# Swapping residues in a nanobody against a Siluroidei CARD protein

The target is a CARD domain-containing protein from Siluroidei.

Target sequence: METVRKNKVFLIDTLSADASIVLQHVQNDNIITRRDYNNLNQPNHTHEQIIIKLLDNVTNKGNDACHKFLQMLEKEELQEIFPQLKELFTPDHTSAERESRPAMAQATNQGKGD

Starting nanobody, numbered sequentially along the chain: QVQLQESGGGLVQAGGSLRLSCAASGTISDILRMGWYRQAPGKEREFVATILLGGSTKYADSVKGRFTISRDNAKNTVYLQMNSLKPEDTAVYYCAVSEFIPGRYDYWGQGTQVTVSS

Structure prediction before any mutation:
Amino acid sequence: METVRKNKVFLIDTLSADASIVLQHVQNDNIITRRDYNNLNQPNHTHEQIIIKLLDNVTNKGNDACHKFLQMLEKEELQEIFPQLKELFTPDHTSAERESRPAMAQATNQGKGD
Amino acid sequence: QVQLQESGGGLVQAGGSLRLSCAASGTISDILRMGWYRQAPGKEREFVATILLGGSTKYADSVKGRFTISRDNAKNTVYLQMNSLKPEDTAVYYCAVSEFIPGRYDYWGQGTQVTVSS
């Protein structure tokens, strides 16, 4: 649930390229119901509006729906349709160039174990 | 606030095996991505392996077939099984976790030393 919410901007930007295919996949994977599909699939809404409402629907369904949604995004078929999803696996080189926050806990002196 | 605790490092002969563990604790609900990096003296930190919340994995070419990453989502713990170890695998191994898809790691462990002797 938190993972979908924290990544909402990225997911909107990526999945709005084809909201129709996303709706088909979330229905096929039993993430949303037929009633949900019908309510989301509105011809007078933009793809972006549909994805925003989809993400809200998935988040409101709870942790199970969010986990299934993330598993759907890990599929190779989805990464071929939405190339930006390949960032799920991209090694994080920015950590080497930009020091992010240091380790959250200093559990022990690192030199103590000599 | 998230704490990462690595364990399982040590000294091993070439051809041997080690299993690293890293447990994440604190205020974190779902960890999208867990990974291992390593840094040898005088070298840049390099990618070793990644595992996603749904179970998908990726490995550096230098470790494919020898290393296996896994995770236990109930314990928020990532493992690295290292087989057929070589002296060039000698490094400090860091676990890292991320909540964001763009490939950033939010939290890093302090590292565990792995030394492979000939």

Every structure and outcome here is a computed prediction, and none comes from an experiment.

## Y105H

With Y105H in CDR3, the nanobody is predicted to bind worse. Tyr105 only grazes the target's Asp92, and histidine finds no stable partner. The binder also moves, trading contacts in CDR1 and CDR2, so the cost may arise away from the swap.

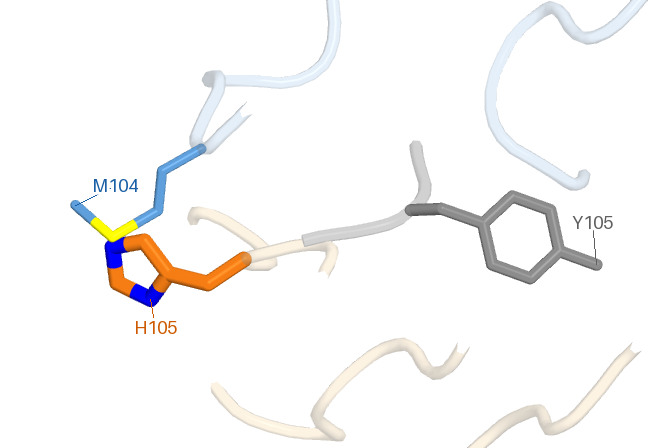
Y105H near target Met104, with the old binder overlaid on the new pose; in close-ups, the old side chain is gray, the new one orange and target residues blue. In every panel, a dashed line is a polar contact in that particular model; some don't hold up in repeat predictions, and the text doesn't count them.

## I101V + Y105T

The modelled interaction gets weaker with I101V + Y105T. Ile101 lies against the target's Asn7, Phe10, Leu11, Glu87 and Leu88, and its backbone hydrogen-bonds to Asn7. The binder now docks differently, with neither new residue holding a contact. Shortening that greasy anchor is a plausible cause, but Thr105 may share the blame.

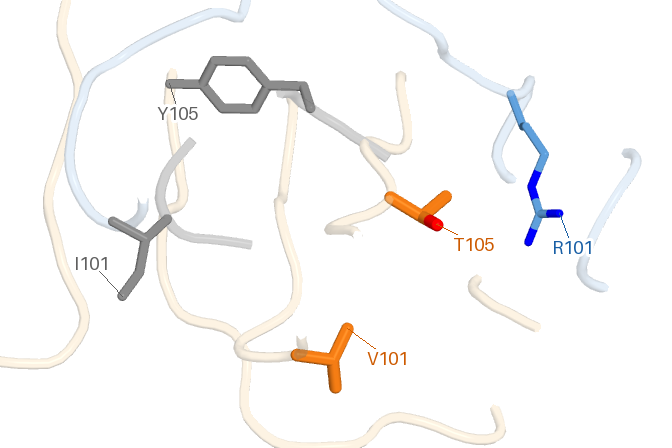
I101V + Y105T near target Arg101, with the old binder overlaid on the new pose.

## L52P

L52P, in CDR2, brings a large predicted gain and becomes the parent sequence. Proline touches the same target residues as leucine: Glu74, Leu88 and Phe89. The benefit may come from how the binder resettles, with Leu32 reaching the target's Leu70 and the backbones of Leu53 and Gly103 hydrogen-bonding to its His67 and Glu87, respectively.

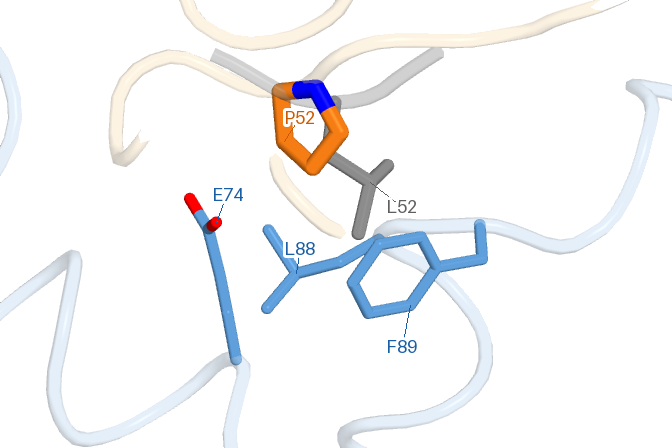
L52P beside target Glu74, Leu88 and Phe89.

## L32F

The design carrying L32F in CDR1 ranks far worse. Leu32 nestles among the target's Thr3, Leu70 and Leu88, while phenylalanine exchanges Leu70 for Phe89. The ring may be too bulky here: the binder is displaced, and its framework Tyr37 loses a hydrogen bond to the target's Asp92 backbone.

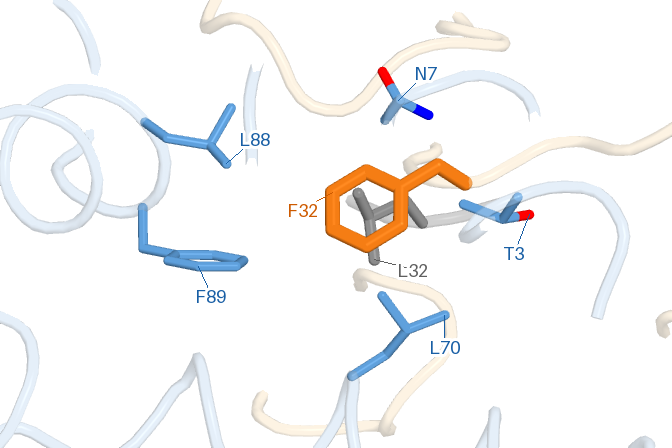
L32F with target Thr3, Leu70, Leu88 and Phe89.

## F100G

F100G causes a large predicted loss, and the binder can no longer be placed reliably. Phe100 only brushes the target's Lys6 and Asn7, so its contacts hardly explain this. Flexible glycine may loosen CDR3 right beside the Ile101 anchor.

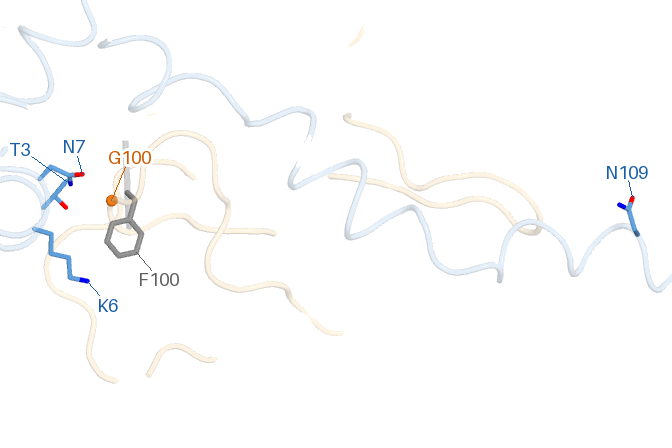
F100G near target Thr3, Lys6 and Asn7.

## L53P + T57L

Together, L53P + T57L rank far worse, leaving the binding geometry uncertain. In the parent sequence, Leu53 rests on the target's His67 and Leu70, with a backbone hydrogen bond to His67, while Thr57 skims its Phe89. Proline has no backbone NH to donate and could distort CDR2, though the swaps cannot be separated.

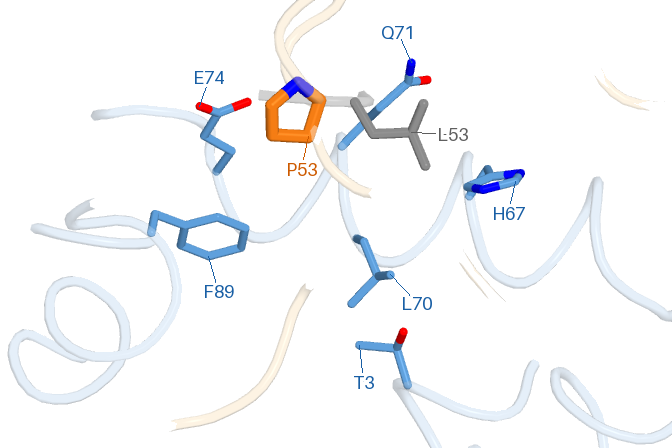
L53P near target His67, Leu70, Gln71 and Glu74.

## R33N + P102M

Predicted binding is much worse with R33N + P102M, and no dependable arrangement emerges. Arg33 had leaned on the target's Leu88, and Pro102 on its Phe10. Asparagine may lack the reach, or methionine may crowd the loop, but both are guesses.

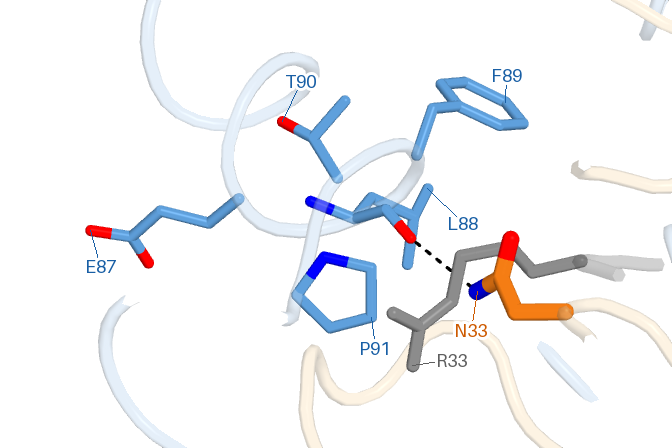
R33N near target Glu87, Leu88, Phe89 and Thr90.

## D30I + L32F + I101L

D30I + L32F + I101L makes the modelled interaction much weaker. Locally it looks promising: Ile30 adds contact with the target's Cys66, His67 and Leu70, and Leu101 keeps isoleucine's partners while also reaching Leu70. Yet the binder's Tyr37, Thr50 and Pro52 all give up contacts. L32F is costly alone, making it the likeliest culprit.

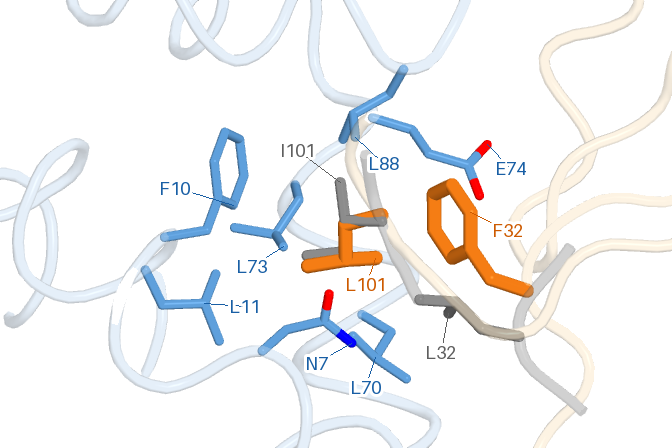
I101L and L32F among target Phe10, Leu11, Leu70 and Leu88.

## D30G + F100Y + P102A

The combination D30G + F100Y + P102A is predicted to bind better and becomes the parent sequence. Gly30 gives up aspartate's hydrogen bond to the target's Thr3. Tyr100 sits more firmly against target Lys6, and Ala102 keeps Phe10 while adding Glu87. A snugger CDR3 could explain the gain, but no single swap can claim it.

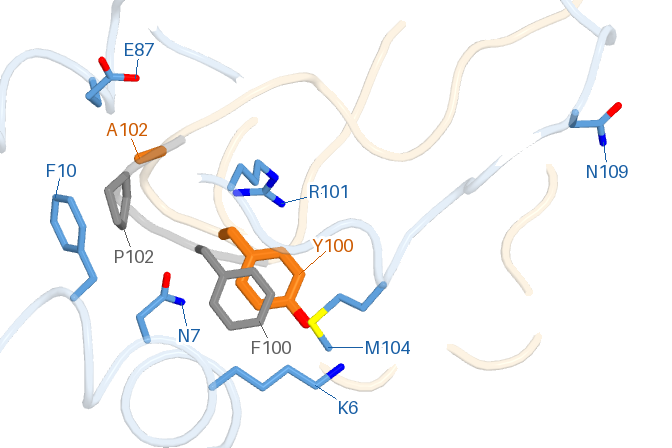
P102A and F100Y with target Lys6, Asn7, Phe10 and Glu87.

## G30I + P52L

G30I + P52L ranks better and is carried forward as the parent sequence. Where glycine scarcely met the target's Thr3, Ile30 forms a backbone hydrogen bond to it and covers Thr3, Cys66, His67 and Leu70. The restored Leu52 keeps proline's partners, so proline is not essential. Filling a partly nonpolar patch with isoleucine is the natural explanation, although both swaps may contribute.

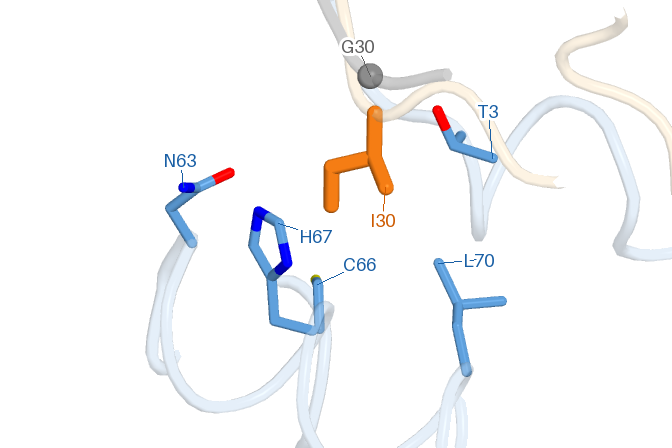
G30I with target Thr3, Cys66, His67 and Leu70, the old binder overlaid on the new pose.

## S29D + G54A

S29D + G54A leaves predicted binding about the same, so the parent sequence stays. Asp29 keeps serine's hydrogen bond to the target's Thr3 and adds others to the backbone from Met1 to Thr3. Ala54 retains its backbone bond to target Glu74 and reaches Gln71. The new polar bonds may merely replace bonds to water.

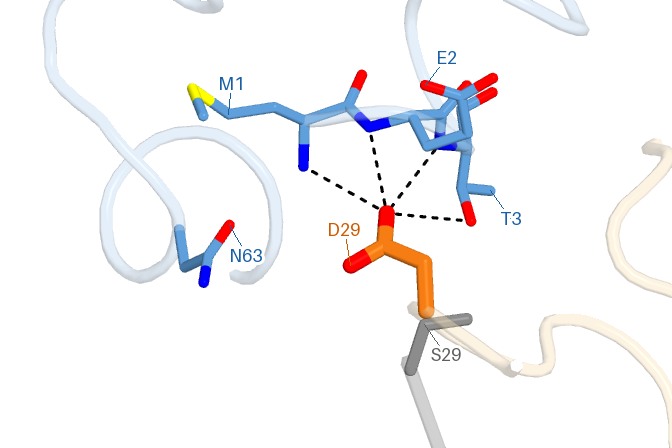
S29D beside target Met1, Glu2 and Thr3.

## L52I

L52I makes no real difference to the ranking and is not kept. Isoleucine meets the target's Glu74, Leu88 and Phe89 just as leucine does, while neighbouring contacts reshuffle. This spot seems to accept nonpolar side chains of several shapes.

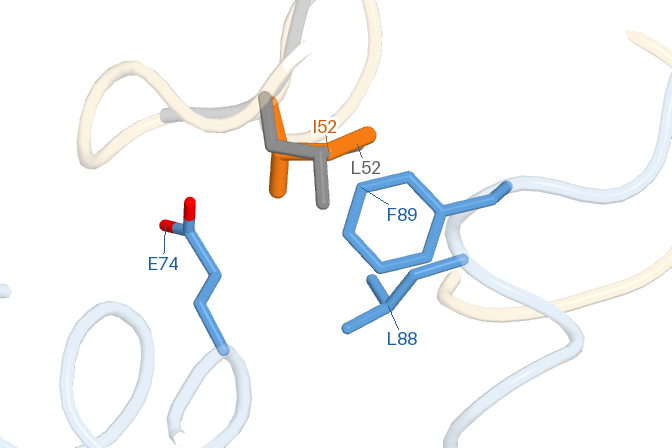
L52I against target Glu74, Leu88 and Phe89.

## G103Q

A predicted loss follows G103Q. Gly103 sits at the edge of the target's Glu87, whereas glutamine makes only glancing contact with Thr90, Pro91 and Ser95. The binder's Tyr37 and Arg104 both stop resting against target Asp92, suggesting that a long side chain here unsettles that side of the interface.

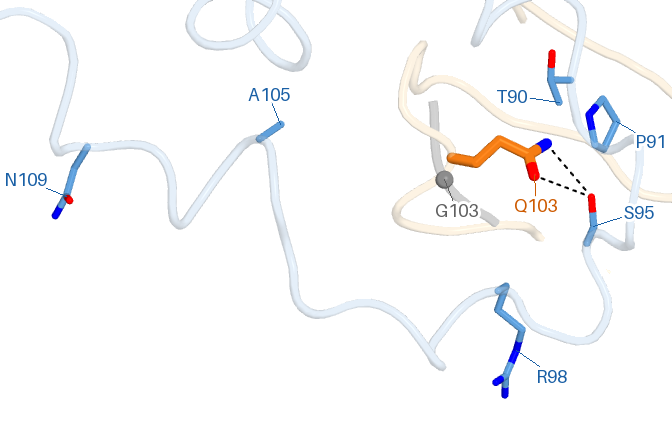
G103Q near target Thr90, Pro91, Ser95 and Arg98.

## E99D

With E99D, the modelled interaction holds steady, and the parent sequence keeps glutamate. Aspartate preserves both the salt bridge to the target's Lys6 and the backbone hydrogen bond to Asn7. Either length of acidic side chain appears able to meet the flexible lysine.

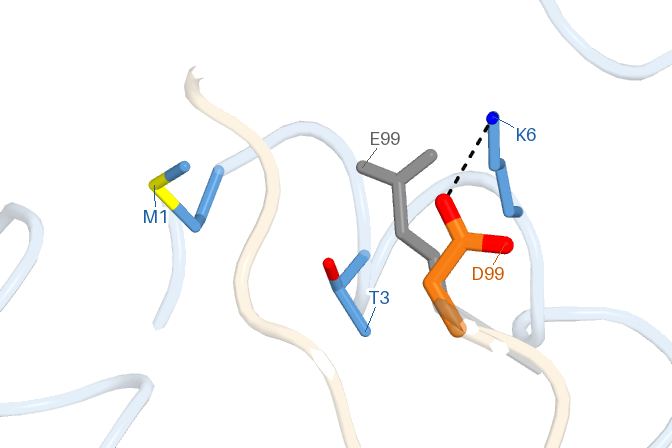
E99D with target Met1, Thr3 and Lys6.

## Y100G + Y105D

This design, Y100G + Y105D, is predicted to bind worse. Gly100 loses the ring's contact with the target's Lys6. Tyr105 had lain against target Asp92 and bonded to it through the backbone, but Asp105 holds nothing, perhaps because like charges repel. Earlier single swaps suggest that removing either ring could hurt.

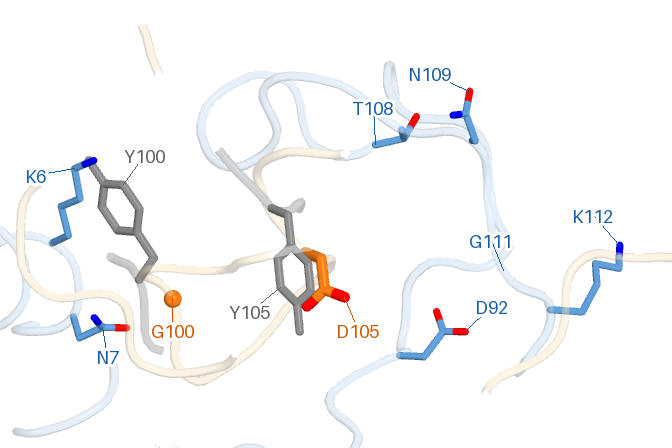
Y100G + Y105D with target Lys6, Asn7 and Asp92.

## S29I + I30M + G103M

The modelled interaction weakens under S29I + I30M + G103M. Ile29 cannot make serine's hydrogen bond to the target's Thr3, and Met30 keeps Cys66 and His67 but misses Leu70. Met103 only grazes target Pro91, while the binder's Tyr37 lets go of Asp92. That echoes G103Q, though all three swaps may play a part.

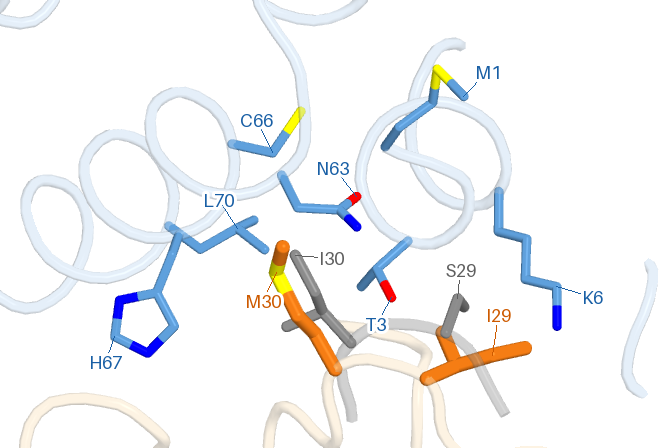
I30M and S29I near target Thr3, Cys66, His67 and Leu70.

## I30E + R104S

I30E + R104S produces a large predicted loss. Glu30 hydrogen-bonds to the target's His67 but gives up isoleucine's nonpolar contacts. Arg104 had stretched along target Asp92 and Arg98, and the short serine only just reaches Arg98. Both sides of the interface lose packing, which probably outweighs the new bond.

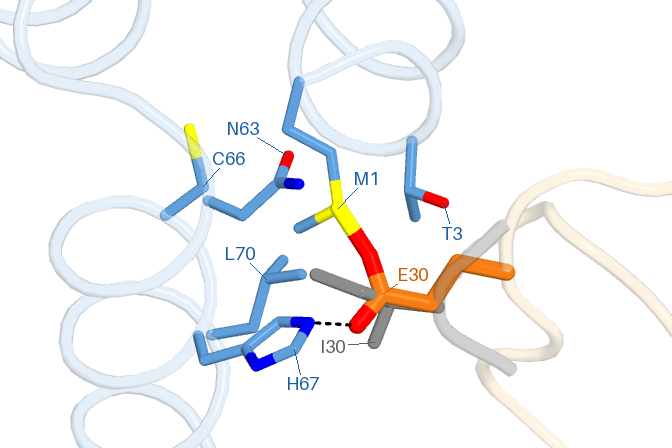
I30E among target Thr3, Cys66, His67 and Leu70.

## I30F + S56G

The pair I30F + S56G ranks worse. Phe30 covers much of isoleucine's patch, exchanging the target's Cys66 for Asn63. Gly56 keeps the backbone hydrogen bond to target Glu74 but loses serine's side-chain bond to it, along with the Phe89 contact. Either a poorly fitting ring or the missing hydroxyl could be responsible.

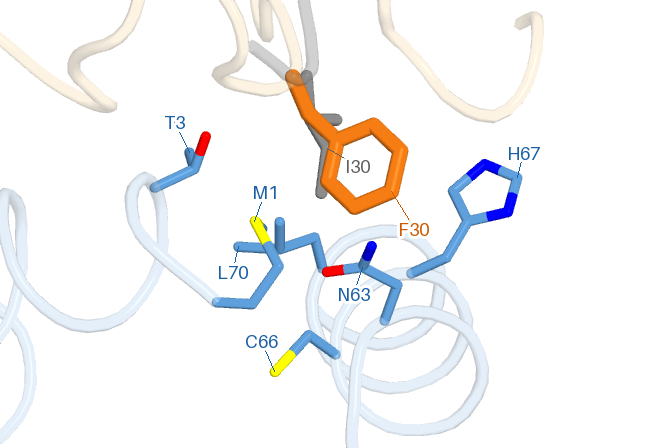
I30F among target Thr3, Asn63, His67 and Leu70.

## What the predictions favor

The best design is the one produced by G30I + P52L. It differs from the start by D30I + F100Y + P102A and is predicted to bind far better, with a confidently modelled interface.

Final sequence: QVQLQESGGGLVQAGGSLRLSCAASGTISIILRMGWYRQAPGKEREFVATILLGGSTKYADSVKGRFTISRDNAKNTVYLQMNSLKPEDTAVYYCAVSEYIAGRYDYWGQGTQVTVSS

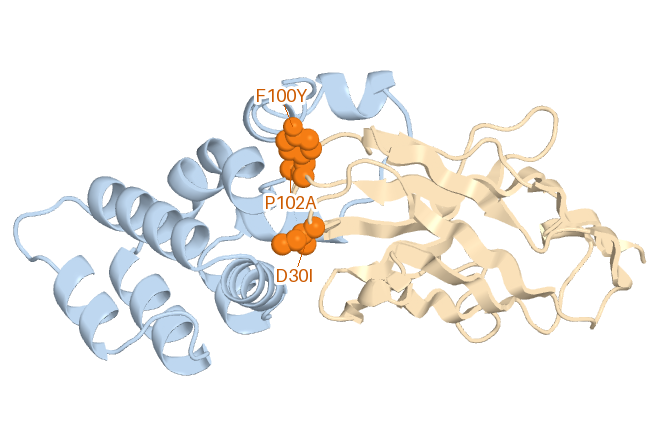
The final complex, with the target pale blue, the binder pale orange and side chains that differ from the start as orange spheres.

The predictions favor medium-sized aliphatic side chains at the core. The binder's Ile30 and Leu32 converge on the target's Thr3 and Leu70, while Ile101 covers its Phe10, Leu11 and Leu88. Binder position 52, facing target Leu88 and Phe89, accepts leucine, isoleucine or proline, depending on the surrounding sequence, and Leu53 adds contact with His67 and Leu70.

Around this core, the favored binder offers the target's Glu74 hydrogen bonds from the CDR2 backbone and Ser56. It meets target Lys6 with an acid at position 99 and an aromatic ring at 100. Compact residues at 102 and 103 go with a fit in which the binder's Tyr37, Arg104 and Tyr105 gather around target Asp92.

The clearest things to avoid, each a predicted loss on its own, are phenylalanine at binder position 32, glycine at 100, glutamine at 103 and histidine at 105. Proline at 53, a charge at 30 and shorter side chains at 33, 101 or 104 are also suspect, though the evidence comes only from combined swaps.